The site on this target, a Pop8-like domain-containing protein of ribonucleases P/MRP from Yarrowia, posed a problem of mixed chemistry. Nonpolar side chains from its helices and strands lay among charged groups and exposed backbone. A binder had to cover the greasy parts while offering a partner to any polar group it took away from water.

Target sequence: MHSKVVTQPEWSYFELELTTENNRSQGSLFDILTWNRTITAALSQLYGQVGEALHFDILQHFFAGKRQACIVRVPSDCRDKFQAAVAGFQGSLDSLGSGDLQCGILVVRVSNSMVGVCGPRRF

Starting minibinder: SELEVRQSKTALDEKGVEFFRLLNRLQATSSPKEAAKIKKQMKQVFKEAAAALKIVAKADPQFAEDFVNILKYFLNQ

Modelled complex:
Amino acid sequence: MHSKVVTQPEWSYFELELTTENNRSQGSLFDILTWNRTITAALSQLYGQVGEALHFDILQHFFAGKRQACIVRVPSDCRDKFQAAVAGFQGSLDSLGSGDLQCGILVVRVSNSMVGVCGPRRF
Amino acid sequence: SELEVRQSKTALDEKGVEFFRLLNRLQATSSPKEAAKIKKQMKQVFKEAAAALKIVAKADPQFAEDFVNILKYFLNQ
Repeated sequence: MHSKVVTQPEWSYFELELTTENNRSQGSLFDILTWNRTITAALSQLYGQVGEALHFDILQHFFAGKRQACIVRVPSDCRDKFQAAVAGFQGSLDSLGSGDLQCGILVVRVSNSMVGVCGPRRF
Repeated sequence: SELEVRQSKTALDEKGVEFFRLLNRLQATSSPKEAAKIKKQMKQVFKEAAAALKIVAKADPQFAEDFVNILKYFLNQ
């Protein structure tokens, strides 16, 4: 047990959405493995092998309207690194029926608690 | 106390994570028997949050209300 003072949240929670070039159709619902690979690719793109080791838990995955979305938590001391990597991600999704469809990730919500991200979004 | 409220909010977050892991299993199963078992487990996790909810509701009623509403929303799906 370390002497760390428990006045800081241990986790940061993110709602992420997949964006596609010209808002093209994203196909069928991703499974958790697809989100895991996508987020790992984003981390690797910015940080290489060190980024691939960054811990995250995928808590939910769903459609938010036309876009794939997920809820993820990361250790709070990784919050800024995680956010930079996913927000800056540029990739290609062959699973959407086009071999060169460009995609990225939008950070929709960030919170220090589950309740800040895990409910239905308000309009 | 402030520390007790923070510890209770952390406990609620961990119960919420347990709940959503069960929800993922529920959404992945095609067995009605397994689905019923998982829903029972989800209700039990919500019940286990009661002590922490009492503490949080006195200090931060919006947080407690949001927690309850989120879990109820998904239980009623």

The binder met the target with its first and third helices. Each step tested one swap on the template, meaning the best design up to that point. All structures and outcomes here came from a computational model and remain unverified by experiment.

## Step 1: Val17

In the binder's first helix, p.Val17Phe left predicted affinity about the same. Valine had rested against the target's Leu59 and Arg73, and the larger ring also reached Asp57. A close approach between two positive charges, binder Arg21 and target Arg73, disappeared. Neither change brought a clear benefit, so the template kept valine.

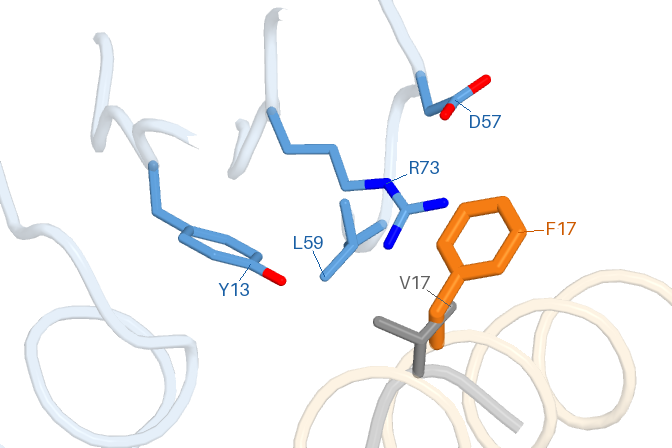
The swap p.Val17Phe beside target Tyr13, Asp57, Leu59 and Arg73, with the old side chain gray, the new one orange and target residues blue. In every panel, a dashed line is a polar contact in that particular model; a bond that most other predictions lack is treated as absent in the text.

## Step 2: Asn69

The swap p.Asn69Tyr, in the third helix, was superior by the score and entered the template. Neither asparagine nor tyrosine held a steady contact with the target in these models, so the contacts did not explain the gain.

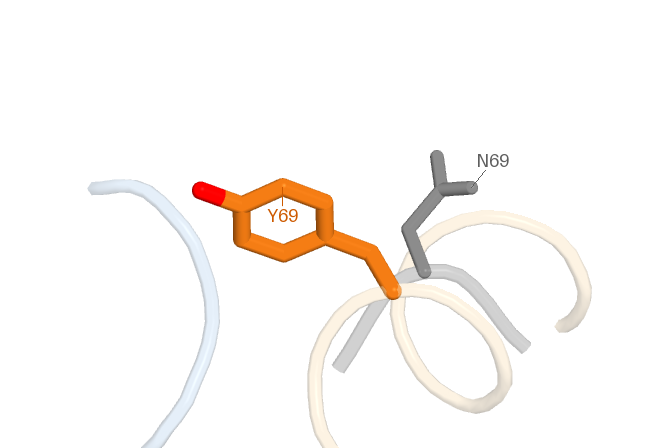
The swap p.Asn69Tyr, with no target residue near enough to be drawn.

## Step 3: Ile70

At the next position along, p.Ile70Gln was expected to reduce affinity sharply and was discarded. Isoleucine had lain across the target's Val115, Cys118 and Gly119, whereas glutamine touched only Cys118. Binder Asp13 also lost a hydrogen bond to target Ser113. An amide probably made a poor cover for this largely nonpolar patch, which offered little to replace the water around it.

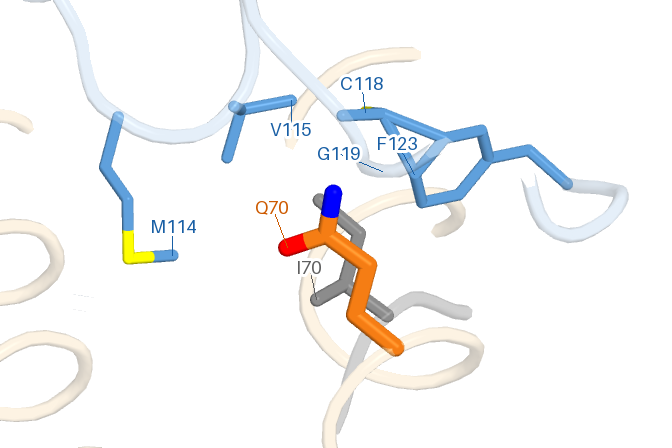
The swap p.Ile70Gln near target Met114, Val115, Cys118 and Gly119.

## Step 4: Gly16

With p.Gly16Leu in the first helix, affinity was expected to rise, and this design became the template. Glycine had only grazed target Met114, but leucine settled against both Met114 and Val115. Binder Asp13 gained a hydrogen bond to the backbone of Val115.

Three contacts from the binder's third helix were lost: Phe63 with Ser113, Asp66 with Val115, and Phe67 with Met114. Filling the space beside two nonpolar target residues apparently outweighed them. Leucine also favors a helix more than glycine does, which may have helped.

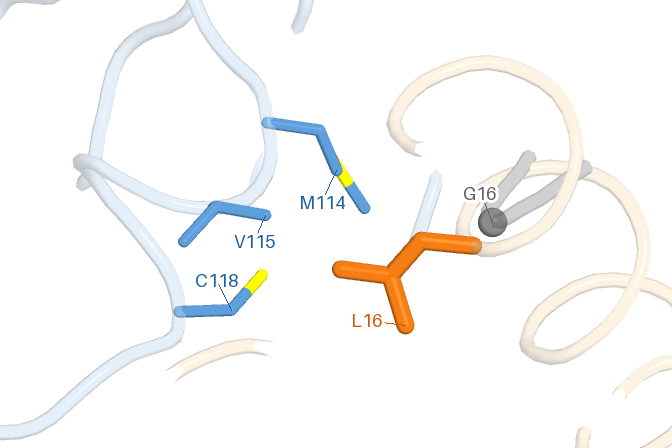
The swap p.Gly16Leu beside target Met114, Val115 and Cys118.

## Step 5: Leu3

Near the start of the first helix, p.Leu3Glu was neither superior nor inferior by the score. Neither side chain touched the target consistently, which probably explained why so different a residue mattered so little. Leucine stayed.

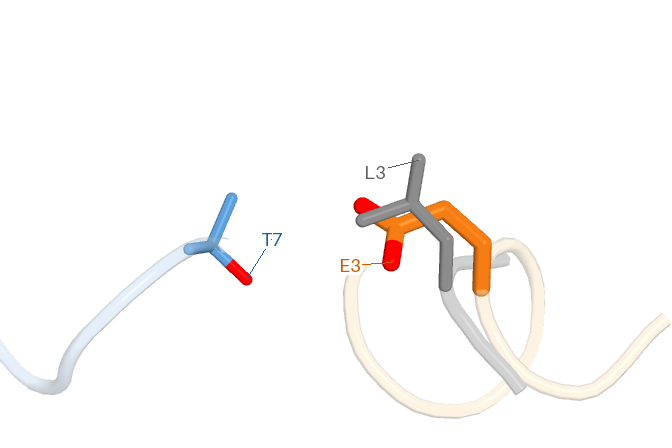
The swap p.Leu3Glu near target Thr7.

## Step 6: Phe63

A large drop in affinity was predicted for p.Phe63Leu, in the third helix, and the template kept phenylalanine. Both side chains touched target Val115, but with leucine the hydrogen bond from binder Asp13 to that residue's backbone vanished. The broad ring may have held this part of the interface in a shape that leucine could not support. Being nonpolar and touching the same partner was evidently not enough.

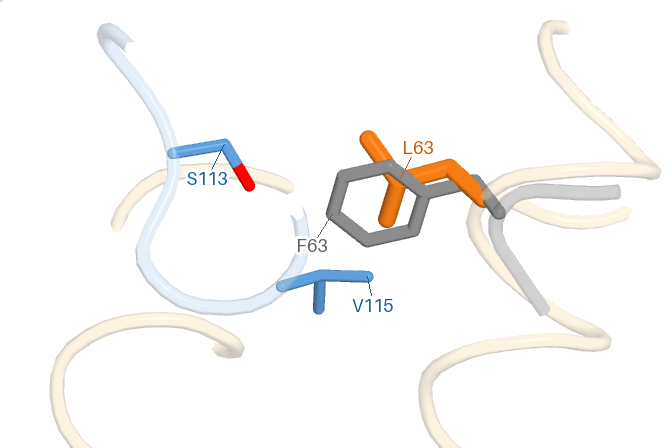
The swap p.Phe63Leu beside target Ser113 and Val115.

## Step 7: Asp13

Back in the first helix, p.Asp13Gln proved far inferior by the score and was not kept. Aspartate had nestled against target Ser113 and Met114, forming hydrogen bonds with Ser113 and with the backbone of both Met114 and Val115. Glutamine still touched Ser113, but of those bonds it retained only the one to Met114. Binder Val17 also lost touch with target Arg73.

Backbone NH groups at the start of a helix lack partners within that helix, and a short carboxylate is well suited to cap them. Aspartate probably played that role where the target's loop entered a helix, and the longer, neutral glutamine imitated it poorly.

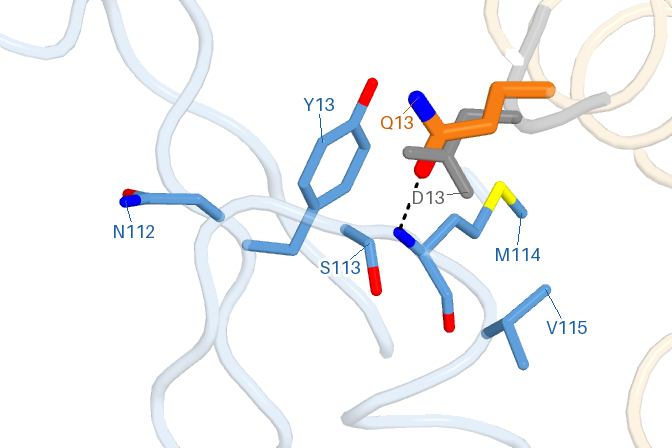
The swap p.Asp13Gln beside target Asn112, Ser113, Met114 and Val115.

## Step 8: Asp13

At the same position, p.Asp13Val was expected to reduce affinity greatly, and aspartate remained. The binder adopted a different pose, in which valine lay against target Arg73, with none of aspartate's contacts to Ser113, Met114 or Val115. Valine's side chain cannot form hydrogen bonds, so the shift suggested that aspartate's network had helped to position the whole binder.

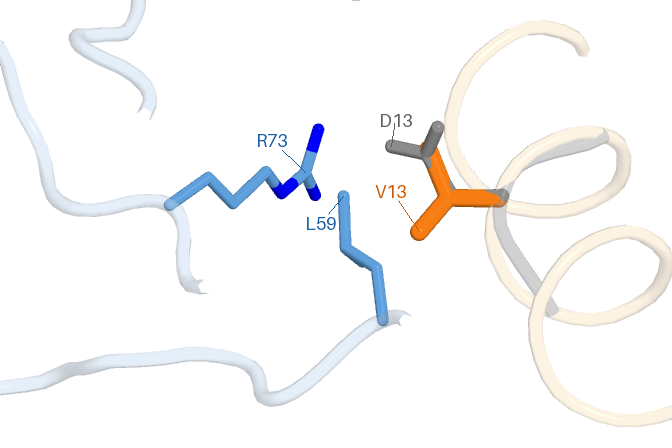
The swap p.Asp13Val near target Leu59 and Arg73, with the old binder laid onto the new pose.

## Step 9: Ile70

The third-helix swap p.Ile70Glu was far inferior by the score and was set aside. Like glutamine before it, glutamate kept only target Cys118 among isoleucine's three partners, giving up Val115 and Gly119. Binder Gln62 also parted from target Arg122. A neutral and a charged polar residue had now lost the same packing, pointing to a need for a nonpolar side chain here.

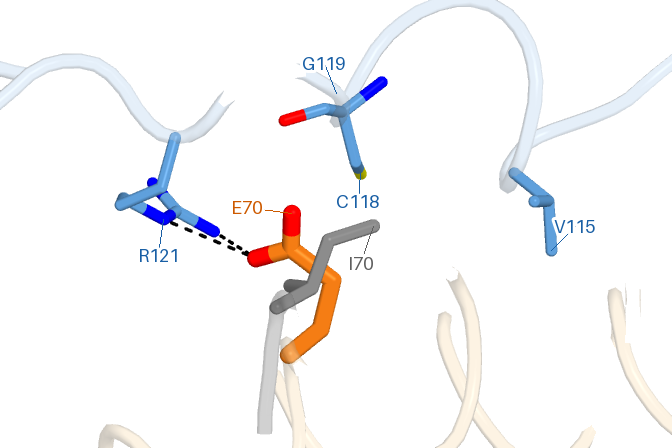
The swap p.Ile70Glu near target Val115, Cys118, Gly119 and Arg121.

## Step 10: Ala52

In the second helix, p.Ala52Pro was expected to enhance affinity and was carried forward. Neither residue made lasting contact with the target. Elsewhere, however, binder Asn24 gained a hydrogen bond to target Gln60, and binder Phe74 came to rest on Gln60 and Phe62.

Proline restricts the backbone and often bends a helix, so it may have adjusted how the other two helices met the target. That explanation was indirect, and it did not make proline a generally safe choice within helices.

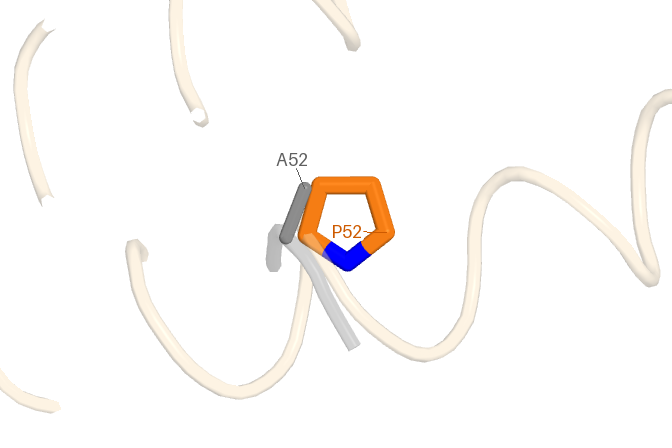
The swap p.Ala52Pro, with no target residue within drawing range.

## Step 11: Leu16

Restoring the original first-helix residue with p.Leu16Gly was inferior by the score, so leucine stayed. Its packing on target Met114 and Val115 dwindled to a faint touch on Met114. Two hydrogen bonds went as well, from binder Asp13 to the Val115 backbone and from binder Asn24 to Gln60.

Binder Phe67 and Ile70 picked up contacts with Met114, and Asn24 with target Ile32, but these did not compensate. Leucine had thus been favored over glycine both with and without Pro52.

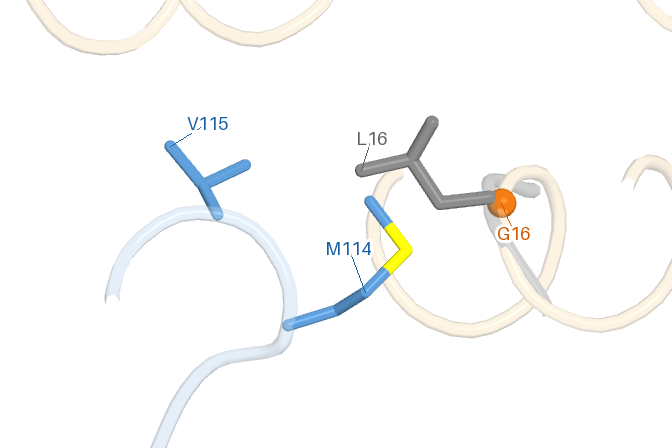
The swap p.Leu16Gly beside target Met114 and Val115.

## Step 12: Phe20

One helical turn further on, p.Phe20His was expected to reduce affinity substantially and was dropped. Phenylalanine had spanned Leu59 and Gln60 on a target strand and Met114 and Cys118 on a target helix. Histidine reached only Gln60 and Met114, and binder Phe74 lost both Gln60 and Phe62. The smaller, more polar ring seemed unable to bridge this mostly nonpolar surface.

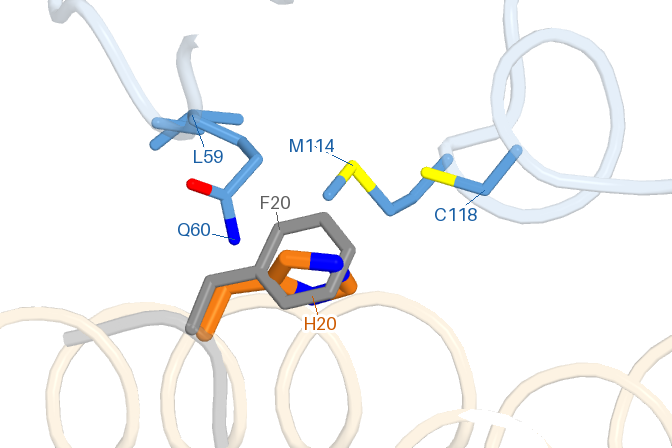
The swap p.Phe20His among target Leu59, Gln60, Met114 and Cys118.

## Step 13: Phe74

Predicted affinity hardly changed with p.Phe74Trp, near the end of the third helix. Tryptophan lay on target Gln60 and Phe62 as phenylalanine had, while binder Phe20 lost contact with target Leu59. There appeared to be room for the larger ring but no reward for it, and the template was unchanged.

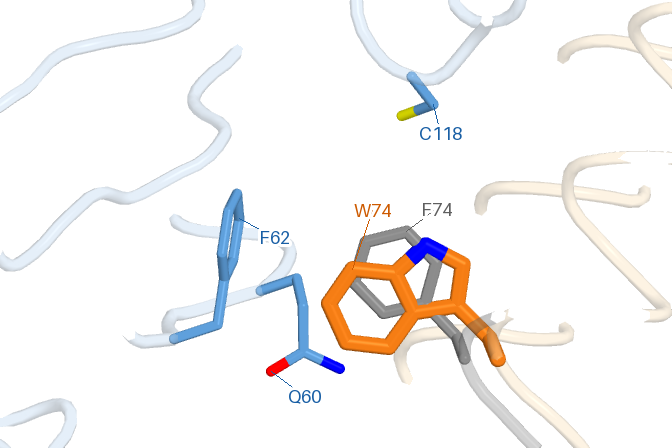
The swap p.Phe74Trp near target Gln60, Phe62 and Cys118.

## Step 14: Phe20

The first-helix swap p.Phe20Asn came out far inferior by the score and was not adopted. Asparagine formed a hydrogen bond to target Gln60 but gave up all of phenylalanine's packing. Binder Asn24 lost its own bond to Gln60, while binder Gln62 and Phe74 separated from target Arg122 and Phe62, respectively. Together with the histidine result, this suggested that the position needed a large nonpolar surface, for which a hydrogen bond was no substitute.

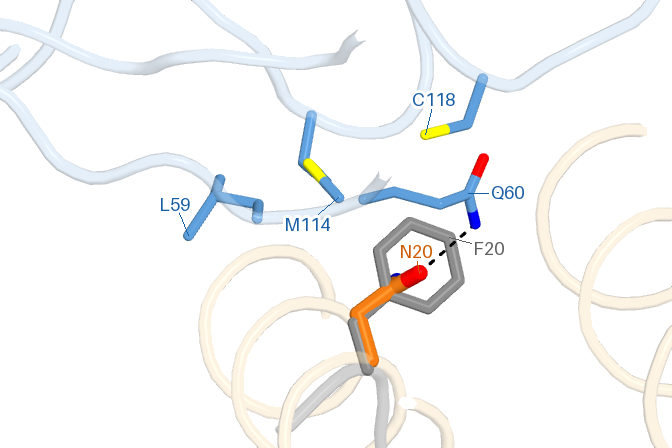
The swap p.Phe20Asn among target Leu59, Gln60, Met114 and Cys118.

## Step 15: Asp66

For p.Asp66Trp, in the third helix, the model predicted a steep fall in affinity, and aspartate was retained. It had touched Pro120 and formed a salt bridge with Arg122, both in a target loop. Tryptophan covered Gly119 and Pro120 but could not pair with the arginine's charge. Binder Gln62 lost Arg122 too, and binder Asn24 and Phe74 lost their links to target Gln60. The missing salt bridge was a likely cause, although bulk could also have contributed.

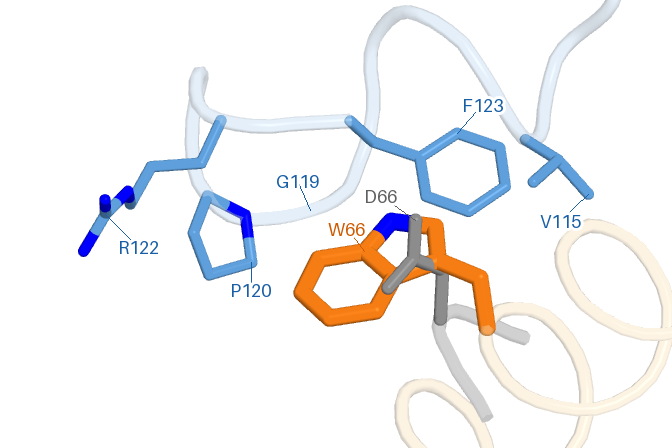
The swap p.Asp66Trp near target Val115, Gly119, Pro120 and Arg122.

## Step 16: Tyr69

A turn along that helix, p.Tyr69Thr was inferior by the score, and tyrosine stayed. In this template the ring rested on target Pro120, a contact not seen when it was introduced, whereas threonine had no steady partner. Binder Phe20 lost Leu59, and binder Asn24 lost its hydrogen bond to Gln60. Relief of a like-charge approach between binder Glu14 and target Glu10 did not make up the difference. Aromatic rings pack well against proline, so tyrosine's reach and flat face may have accounted for its advantage.

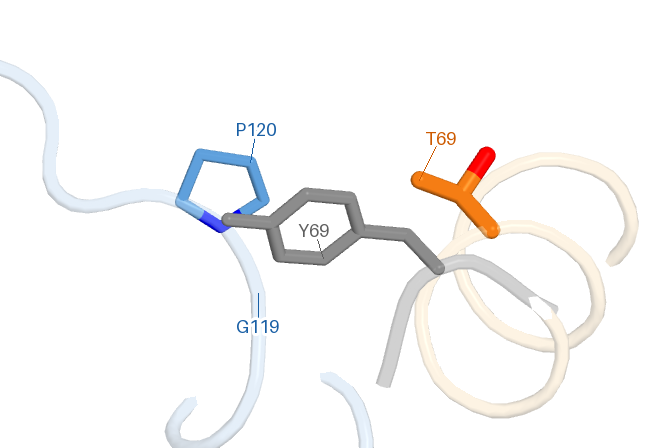
The swap p.Tyr69Thr near target Gly119 and Pro120.

## Step 17: Asp66

Also in the third helix, p.Asp66Met was expected to reduce affinity severely and was left out. Methionine touched target Val115, Gly119 and Pro120, a wider area than aspartate had, but the salt bridge to Arg122 was gone. Binder Gln62, Asn24 and Phe74 lost the same contacts as with tryptophan. Since a flexible chain and a bulky ring had fared alike, loss of the negative charge was the simplest explanation.

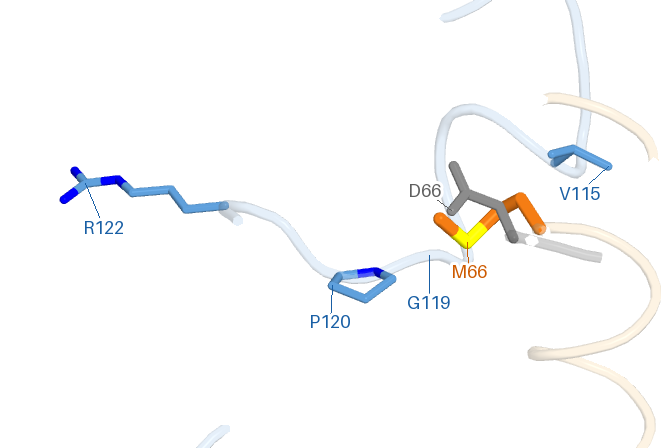
The swap p.Asp66Met near target Val115, Gly119, Pro120 and Arg122.

## The design and its target

The best design carried p.Gly16Leu/p.Ala52Pro/p.Asn69Tyr. It was far superior to the starting binder by the score, and its interface was predicted with confidence.

Final sequence: SELEVRQSKTALDEKLVEFFRLLNRLQATSSPKEAAKIKKQMKQVFKEAAAPLKIVAKADPQFAEDFVYILKYFLNQ

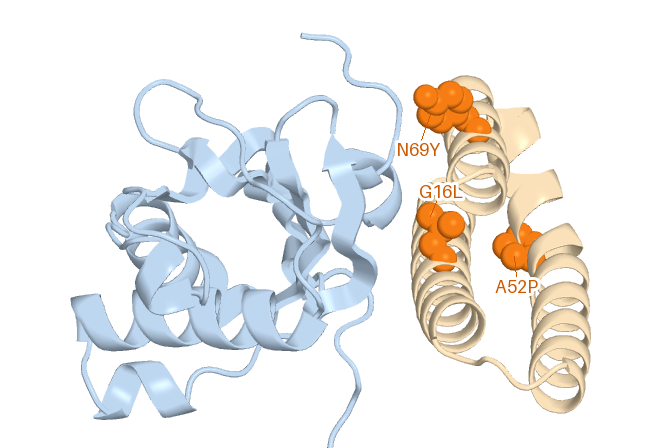
The whole final complex, with the target pale blue, the binder pale orange and the side chains that differ from the start as orange spheres.

The predictions favored a nonpolar core over the target's Leu59, Met114, Val115 and Cys118, supplied by binder Leu16, Phe20, Phe63 and Ile70. Positions 20 and 63 did best with phenylalanine, and positions 16 and 70 with a sizeable aliphatic side chain. Flanking this core, the model favored two aspartates: Asp13 for hydrogen bonds to target Ser113 and the backbone of Met114 and Val115, and Asp66 for a salt bridge to Arg122.

At the margins, tyrosine was preferred at binder position 69, over target Pro120, while either phenylalanine or tryptophan served at 74. Proline at 52 seemed to help indirectly, and positions 3 and 17 tolerated the one alternative tried at each. Binder Glu14, Arg21 and Asn24 made polar contacts with target Arg73, Asp57 and Gln60, respectively, but were never varied. The predictions argued against polar residues at 20 or 70, smaller ones at 16, 63 or 69, and giving up either aspartate, even in exchange for more packing.